The target is a DUF4089 domain-containing protein from Hyphomicrobiales.

Target sequence: MTGPDNPLAPPQAPDPAEAARQIAVTAATLTELAQQAGLEIVARLLNLVRIEAEIKLSEVKFRPPVDSSPHNKS

Starting nanobody, numbered sequentially along the chain: QVQLQESGGGSVQPGGSLTLSCAASGYTDGIFLEGWFRQAPGKENEGVAAILIRYGSTTYADSVKGRFTISRDNAKDTVYLRMNSLKPEDTAIYYCASDDILRTRGNAWDYWGQGTQVTVSS

Here is the predicted structure of the unmutated complex.
Amino acid sequence: MTGPDNPLAPPQAPDPAEAARQIAVTAATLTELAQQAGLEIVARLLNLVRIEAEIKLSEVKFRPPVDSSPHNKS
Amino acid sequence: QVQLQESGGGSVQPGGSLTLSCAASGYTDGIFLEGWFRQAPGKENEGVAAILIRYGSTTYADSVKGRFTISRDNAKDTVYLRMNSLKPEDTAIYYCASDDILRTRGNAWDYWGQGTQVTVSS
Repeated sequence: MTGPDNPLAPPQAPDPAEAARQIAVTAATLTELAQQAGLEIVARLLNLVRIEAEIKLSEVKFRPPVDSSPHNKS
Repeated sequence: QVQLQESGGGSVQPGGSLTLSCAASGYTDGIFLEGWFRQAPGKENEGVAAILIRYGSTTYADSVKGRFTISRDNAKDTVYLRMNSLKPEDTAIYYCASDDILRTRGNAWDYWGQGTQVTVSS
């Protein structure tokens, strides 16, 4: 069925890249909701959250993977 | 399916300059990070510079700040790495990479070029 996460164990400290990704996706959804509801200031604040989360995610992804199975290593 | 092709590698003397290019195709909707990694023989792959296409924000490794500049021509879907004040320690194979950052988990990047050699002779 589903299984990309481990729902059977309580989460430990979240991985910063995964947390930033989840925050960006959620903020984008909330921004759309706020726009549809005419909550202009709320939408602007949520869009700033989205932008910062996406930037932070890009910074975290800049580091090489910690997994010893790198993609396209030559 | 995103495809990347590097060019512009070569040999230069210390203090010299080179510009690498990475032509991309196949982008879809998404928030794409484009960047350059490098690997010298016997060393770990390391990030050099990246640009987040949607916003134009850039990130650099500390070892190249002030010497390297990443930029993008959005009309040509081409990212550039201008390398100035090159040092022998910059010698490596340079790889262009791209990733849809909201789709790919962790630090993995989905798309990689074939690599281009940069050699800075001592």

Every structure and binding effect described here is a computational prediction, not a measurement.

The binder's Thr104, in CDR3, makes a backbone hydrogen bond to the target's Lys61. Does serine in its place improve predicted binding? Yes, and this mutant becomes the running best. Ser104 hydrogen-bonds to Lys61, while the binder's Ile101 stops packing against that lysine. Shedding a methyl group may let the hydroxyl settle more comfortably.

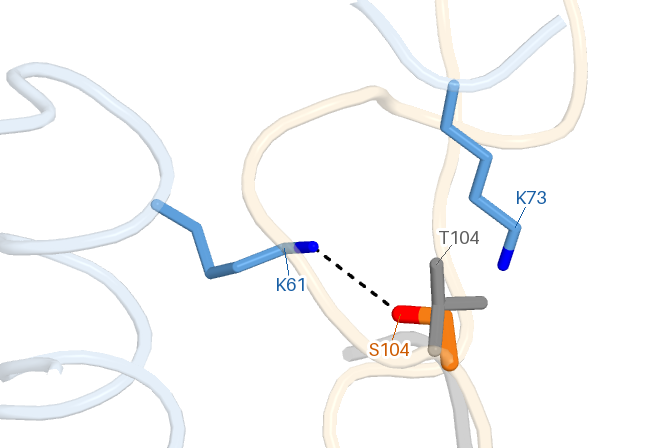
Serine in place of Thr104 near the target's Lys61 and Lys73, with the old binder overlaid on the new pose, the old side chain gray, the new one orange and target residues blue. Dashes in these pictures mark polar contacts in a single prediction; the text goes by what most predictions agree on, which may be fewer bonds.

In CDR2, Tyr55 packs against the target's Ile51 and Glu54, hydrogen-bonding to the latter, and Ser57 grazes the target's Ile55. In CDR3, Arg105 lies against the target's Glu18 and Arg21, forming a salt bridge with the glutamate. Which way does predicted affinity move with phenylalanine in place of Tyr55, threonine in place of Ser57 and methionine in place of Arg105? Sharply downward, so all three are dropped. No reliable pose emerges. Losing the tyrosine's hydroxyl and the arginine's charge could matter, but no single replacement can be blamed.

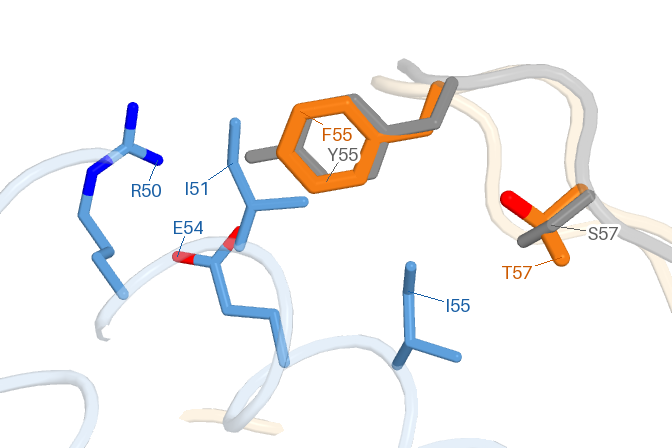
Phenylalanine in place of Tyr55 and threonine in place of Ser57, with the target's Arg50, Ile51, Glu54 and Ile55.

Asn107, in CDR3, only brushes the target's Ala17, Lys61 and Pro64. Does tyrosine in its place disrupt the modelled association? No, it promotes association and joins the running best. Tyr107 packs against the target's Asp15, Ala17, Val60, Pro64, Pro65 and Ser68, and hydrogen-bonds to Asp15 and the backbone of Ala17. The binder's Ile101 regains the target's Lys61, and its Trp109 picks up Phe62. The ring probably fills space that asparagine leaves empty, with its hydroxyl reaching polar partners.

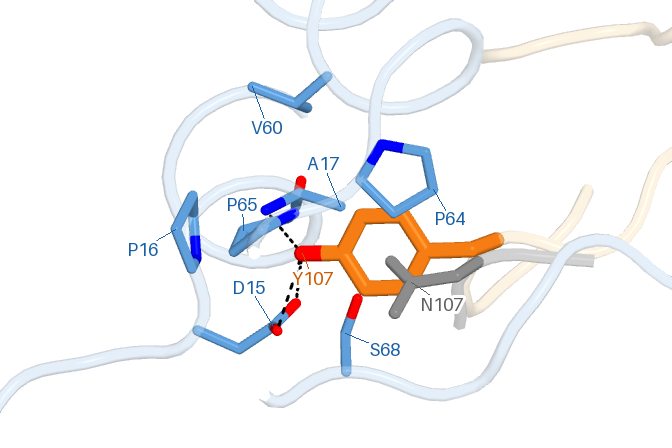
Tyrosine in place of Asn107 among the target's Asp15, Pro16, Ala17, Val60, Pro64, Pro65 and Ser68.

The neighbouring Ala108 has slight contact with the target's Lys61 and Asn72. True or false: glutamate in its place weakens predicted binding? False; binding barely shifts, and alanine stays. Glu108 merely grazes Lys61 and forms no salt bridge, so its charge apparently goes unused.

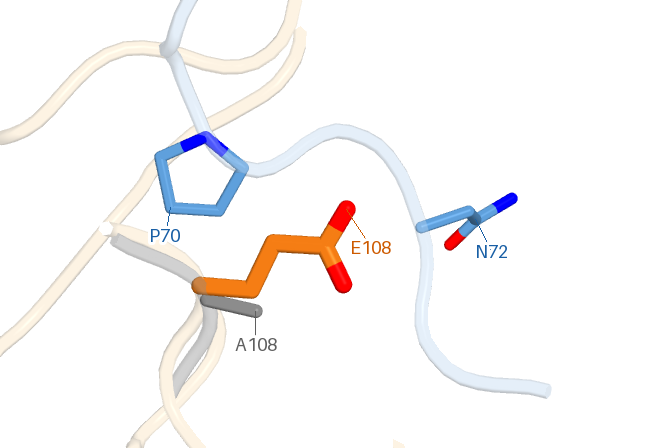
Glutamate in place of Ala108, with the target's Pro70 and Asn72.

Ala50, in CDR2, rests against the target's Phe62. Does leucine in its place improve predicted binding? No, it makes binding much worse and is discarded. Leu50 touches the target's Ser58 as well as Phe62, but the pose shifts. The binder's Tyr55 and Tyr60 lose hydrogen bonds to the target's Arg50 and Arg63, respectively, and Ile101 comes off Lys61. There seems to be too little room for leucine.

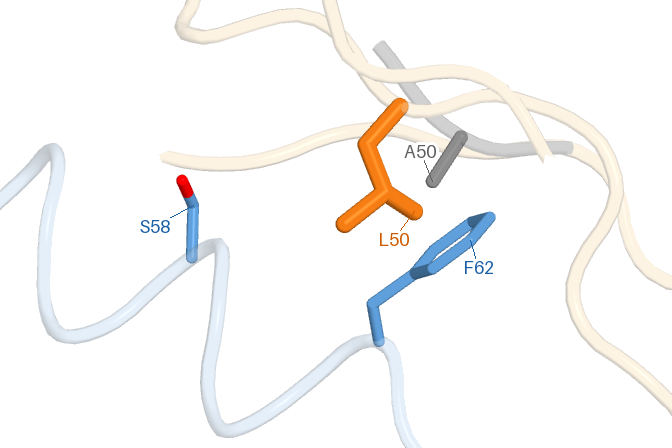
Leucine in place of Ala50 beside the target's Ser58 and Phe62.

Ile31, in CDR1, sits at the edge of contact with the target's Glu54. Which direction does computed affinity take with leucine in its place? Upward, and the running best adopts it. Leu31 packs against Glu54, and the binder's Arg54 gains a salt bridge to that glutamate. Branching farther from the backbone may help leucine fit along the glutamate's carbon stem.

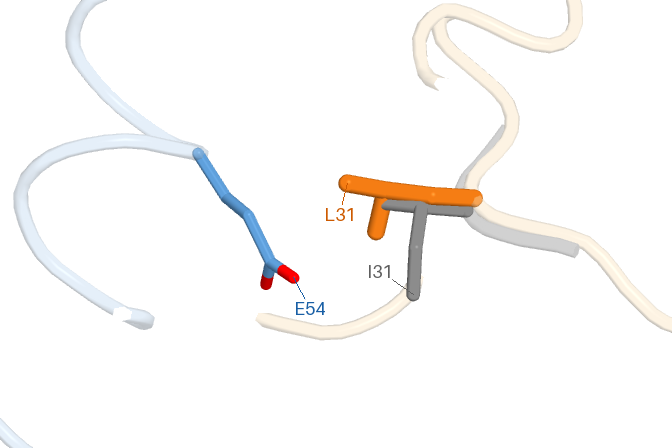
Leucine in place of Ile31 beside the target's Glu54.

Leu52, in CDR2, lies against the target's helix at Ile55 and Ser58. Does arginine in its place disrupt the predicted association? Yes, severely, so leucine stays. Arg52 touches the same residues, but the binder's Tyr55 loses the target's Ile55, and Trp109 loses Phe62. A long, charged side chain probably fits poorly here and unsettles the surrounding packing.

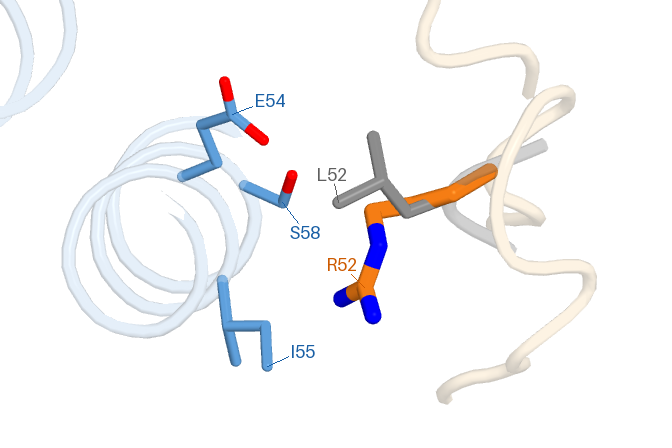
Arginine in place of Leu52, with the target's Glu54, Ile55 and Ser58.

Thr58, also in CDR2, has no lasting contact with the target. True or false: leucine in its place lowers predicted affinity? False; affinity hardly changes, and the running best stands. The binder's Ala108 gains contact with the target's Asn72, but Leu58 itself stays off the interface, which likely explains the indifference.

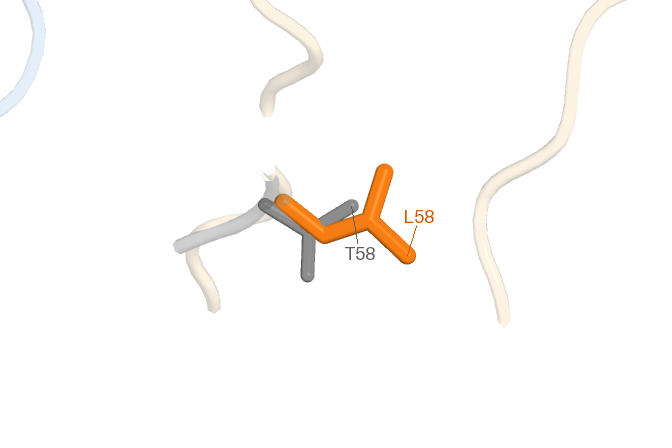
Leucine in place of Thr58, with no target residue close enough to draw.

The binder's Arg54 pairs with the target's Glu54, close to the like-charged Arg50. Tyr107 occupies the site between the target's Asp15 and Pro64, while Trp109 packs on its Lys61 and Phe62 and hydrogen-bonds to the backbones of Lys61 and His71. Do lysine in place of Arg54, arginine in place of Tyr107 and serine in place of Trp109 improve predicted binding? No, they make it far worse, and the mutant is set aside. Lys54 keeps the salt bridge, but Arg107 only skims the target's Lys61, Ser109 holds no steady contact, and the pose shifts. The binder's framework also loses contacts through Tyr60 and Trp112. Removing both aromatic rings is the likely cause, though their separate effects are unresolved.

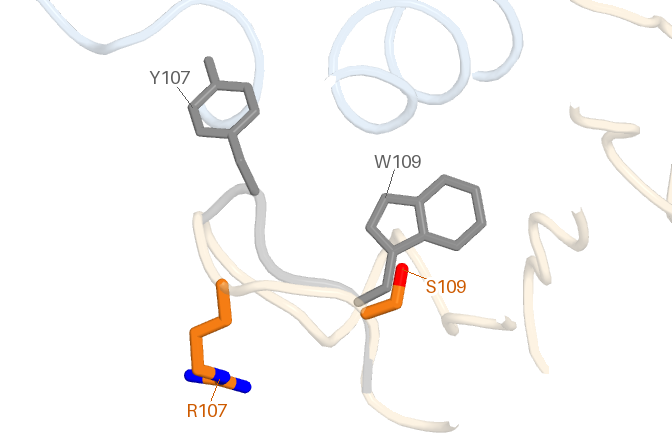
Arginine in place of Tyr107 and serine in place of Trp109, with the old binder overlaid on the new pose and no target residue near enough to draw.

The binder's Arg105 forms a salt bridge with the target's Glu18 while lying against the like-charged Arg21. Which way does modelled affinity move with aspartate in its place? It stays about level, and arginine remains. Asp105 pairs with Arg21 and sits near Glu18, so either charge seems to earn one attraction at the price of one repulsion.

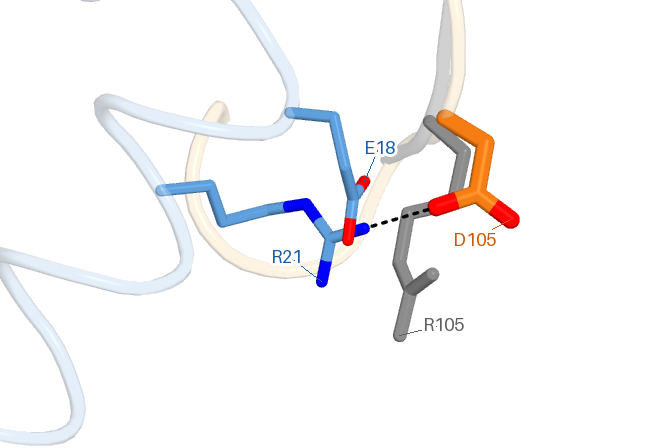
Aspartate in place of Arg105 near the target's Glu18 and Arg21.

The binder's Tyr107 hydrogen-bonds to the target's Asp15 and Ala17 and packs against Val60, Pro64, Pro65 and Ser68. Does threonine in its place disrupt the computed association? Yes, association weakens, and tyrosine is kept. Thr107 packs only on Pro64, and the binder's Trp112 loses the target's Asn72 and Lys73. Threonine appears too short to span the site.

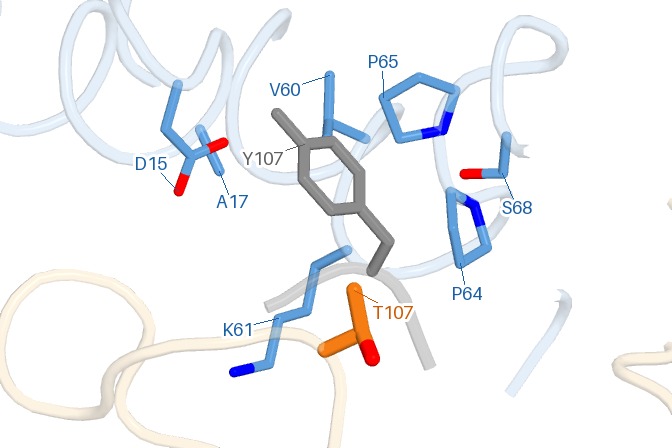
Threonine in place of Tyr107, with the target's Asp15, Ala17, Val60, Lys61, Pro64, Pro65 and Ser68.

Thr59, in CDR2, packs against the target's Phe62. True or false: lysine in its place weakens predicted binding? False; binding is much the same, and threonine stays. Lys59 keeps Phe62, reaches the target's Glu59 and hydrogen-bonds to its Ser58. The added contacts bring no clear gain, perhaps because pinning down a flexible side chain has a cost.

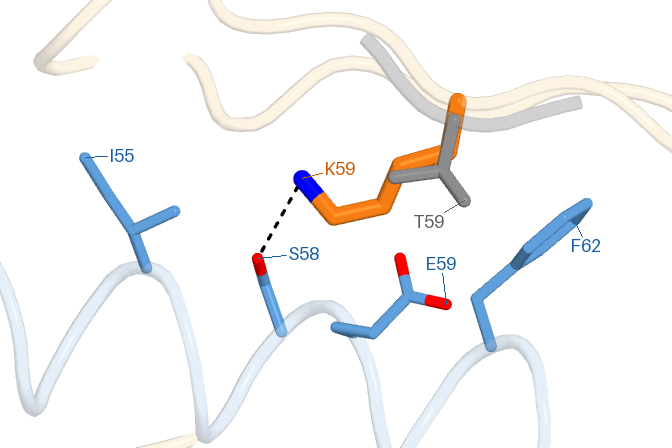
Lysine in place of Thr59, with the target's Ile55, Ser58, Glu59 and Phe62.

The binder's Leu31 packs on the target's Glu54. Does histidine in its place improve predicted binding? No, binding becomes far worse, and leucine is retained. The mutant has no dependable pose, so contacts cannot explain the loss. A flat, polar ring may fit badly where isoleucine and leucine are both accommodated.

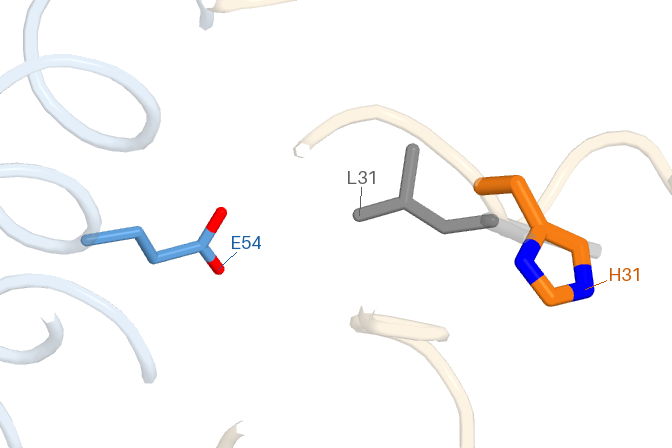
Histidine in place of Leu31, with the target's Glu54.

The binder's Leu52 covers the target's Ile55 and Ser58. Which direction does predicted affinity take with serine in its place? Steeply downward, leaving the running best unchanged. Ser52 makes no lasting contact and the pose shifts, costing the binder's Tyr107 its hydrogen bond to Ala17, Trp109 its contact with Phe62, and Trp112 its contact with Asn72. Since arginine also fares badly, this spot seems to need a medium-sized hydrophobic side chain.

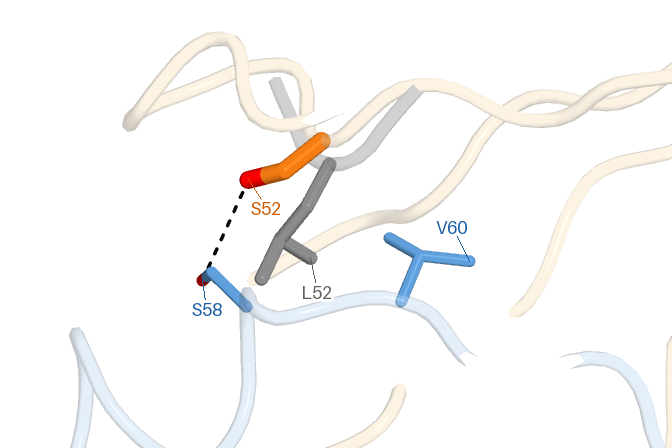
Serine in place of Leu52, with the target's Ser58 and Val60 and the old binder overlaid on the new pose.

The binder's Tyr107 combines broad packing around the target's Pro64 with hydrogen bonds to Asp15 and Ala17. Does leucine in its place disrupt the modelled association? Yes, so tyrosine stays. Leu107 retains only Pro64, and the binder's Trp109 loses the target's Phe62. Hydrophobicity alone apparently cannot replace tyrosine's reach, flat ring and hydroxyl.

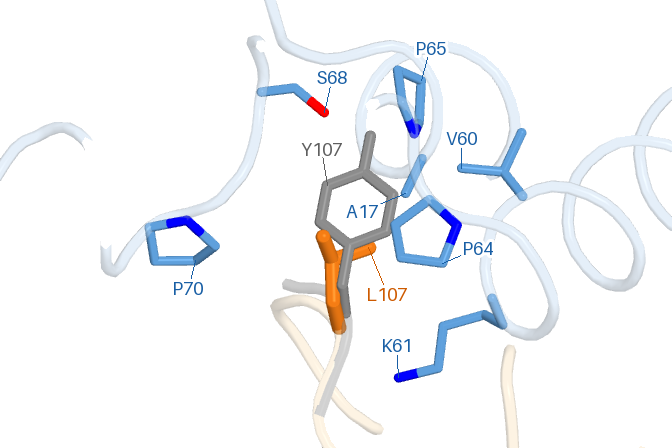
Leucine in place of Tyr107, with the target's Ala17, Val60, Lys61, Pro64, Pro65, Ser68 and Pro70.

In CDR2, Arg54 pairs with the target's Glu54 near Arg50, Ser57 grazes the target's Ile55, and Thr58 has no steady partner. True or false: lysine in place of Arg54, histidine in place of Ser57 and leucine in place of Thr58 weaken predicted binding? False; binding strengthens, and all three enter the running best. Lys54 preserves arginine's contacts, and Leu58, neutral by itself earlier, still stays off the target. His57 packs on Ile55 and hydrogen-bonds to the target's Glu59. That makes histidine a plausible contributor, though no mutant isolates its share.

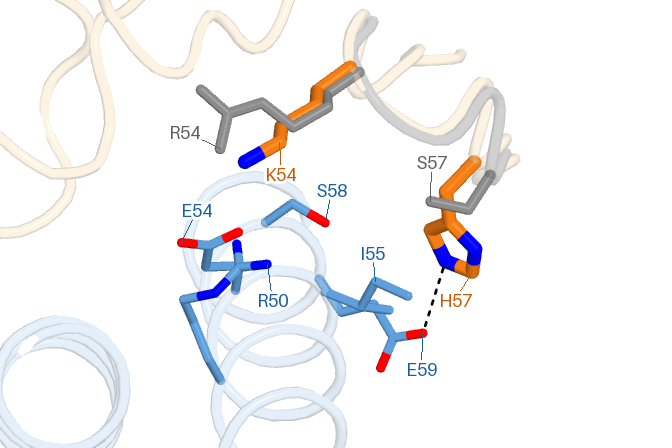
Lysine in place of Arg54 and histidine in place of Ser57, with the target's Arg50, Glu54, Ile55, Ser58 and Glu59.

The binder's His57 now touches the target's Ile55 and Glu59. Does arginine in its place improve predicted binding? No, it is roughly neutral, and histidine stays. Arg57 keeps the packing and trades the hydrogen bond for a salt bridge, so both residues seem to serve the same purpose.

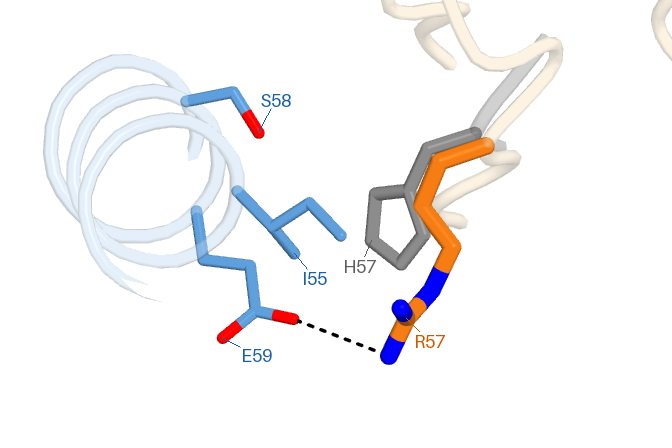
Arginine in place of His57, with the target's Ile55, Ser58 and Glu59.

The best design overall carries Leu31, Lys54, His57, Leu58, Ser104 and Tyr107. It has a confidently modelled interface and is predicted to bind far better than the starting nanobody.

Final sequence: QVQLQESGGGSVQPGGSLTLSCAASGYTDGLFLEGWFRQAPGKENEGVAAILIKYGHLTYADSVKGRFTISRDNAKDTVYLRMNSLKPEDTAIYYCASDDILRSRGYAWDYWGQGTQVTVSS

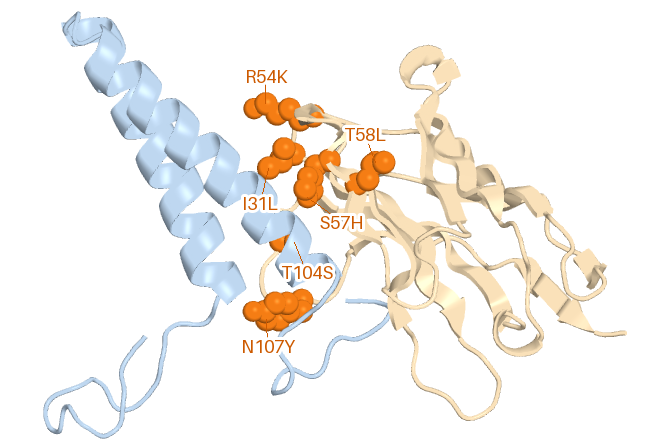
The whole final complex, with the target pale blue, the binder pale orange and side chains that differ from the start shown as orange spheres.

The predictions favor a binder that fits closely along the target's helix from Arg50 to Phe62. On the binder, that means leucine at 31 against Glu54, leucine at 52 against Ile55 and Ser58, and a small alanine at 50 against Phe62. The best model also has a positive charge at 54 paired with Glu54, Tyr55 packing and hydrogen-bonding beside it, and a residue at 57, histidine or arginine, that reaches both Ile55 and Glu59.

In CDR3, the models favor serine at 104, which joins the binder's Asp99, Ile101, Trp109 and loop backbone around the target's Lys61. They also favor tyrosine at 107, linking the target's Asp15 and Ala17 with Pro64 and Pro65. Binder positions 58, 59, 105 and 108 tolerate the single replacements tried, with no predicted gain. The predictions argue against leucine's bulk at 50, histidine at 31, arginine or serine at 52, smaller side chains at 107, and giving up the rings at 107 and 109 together.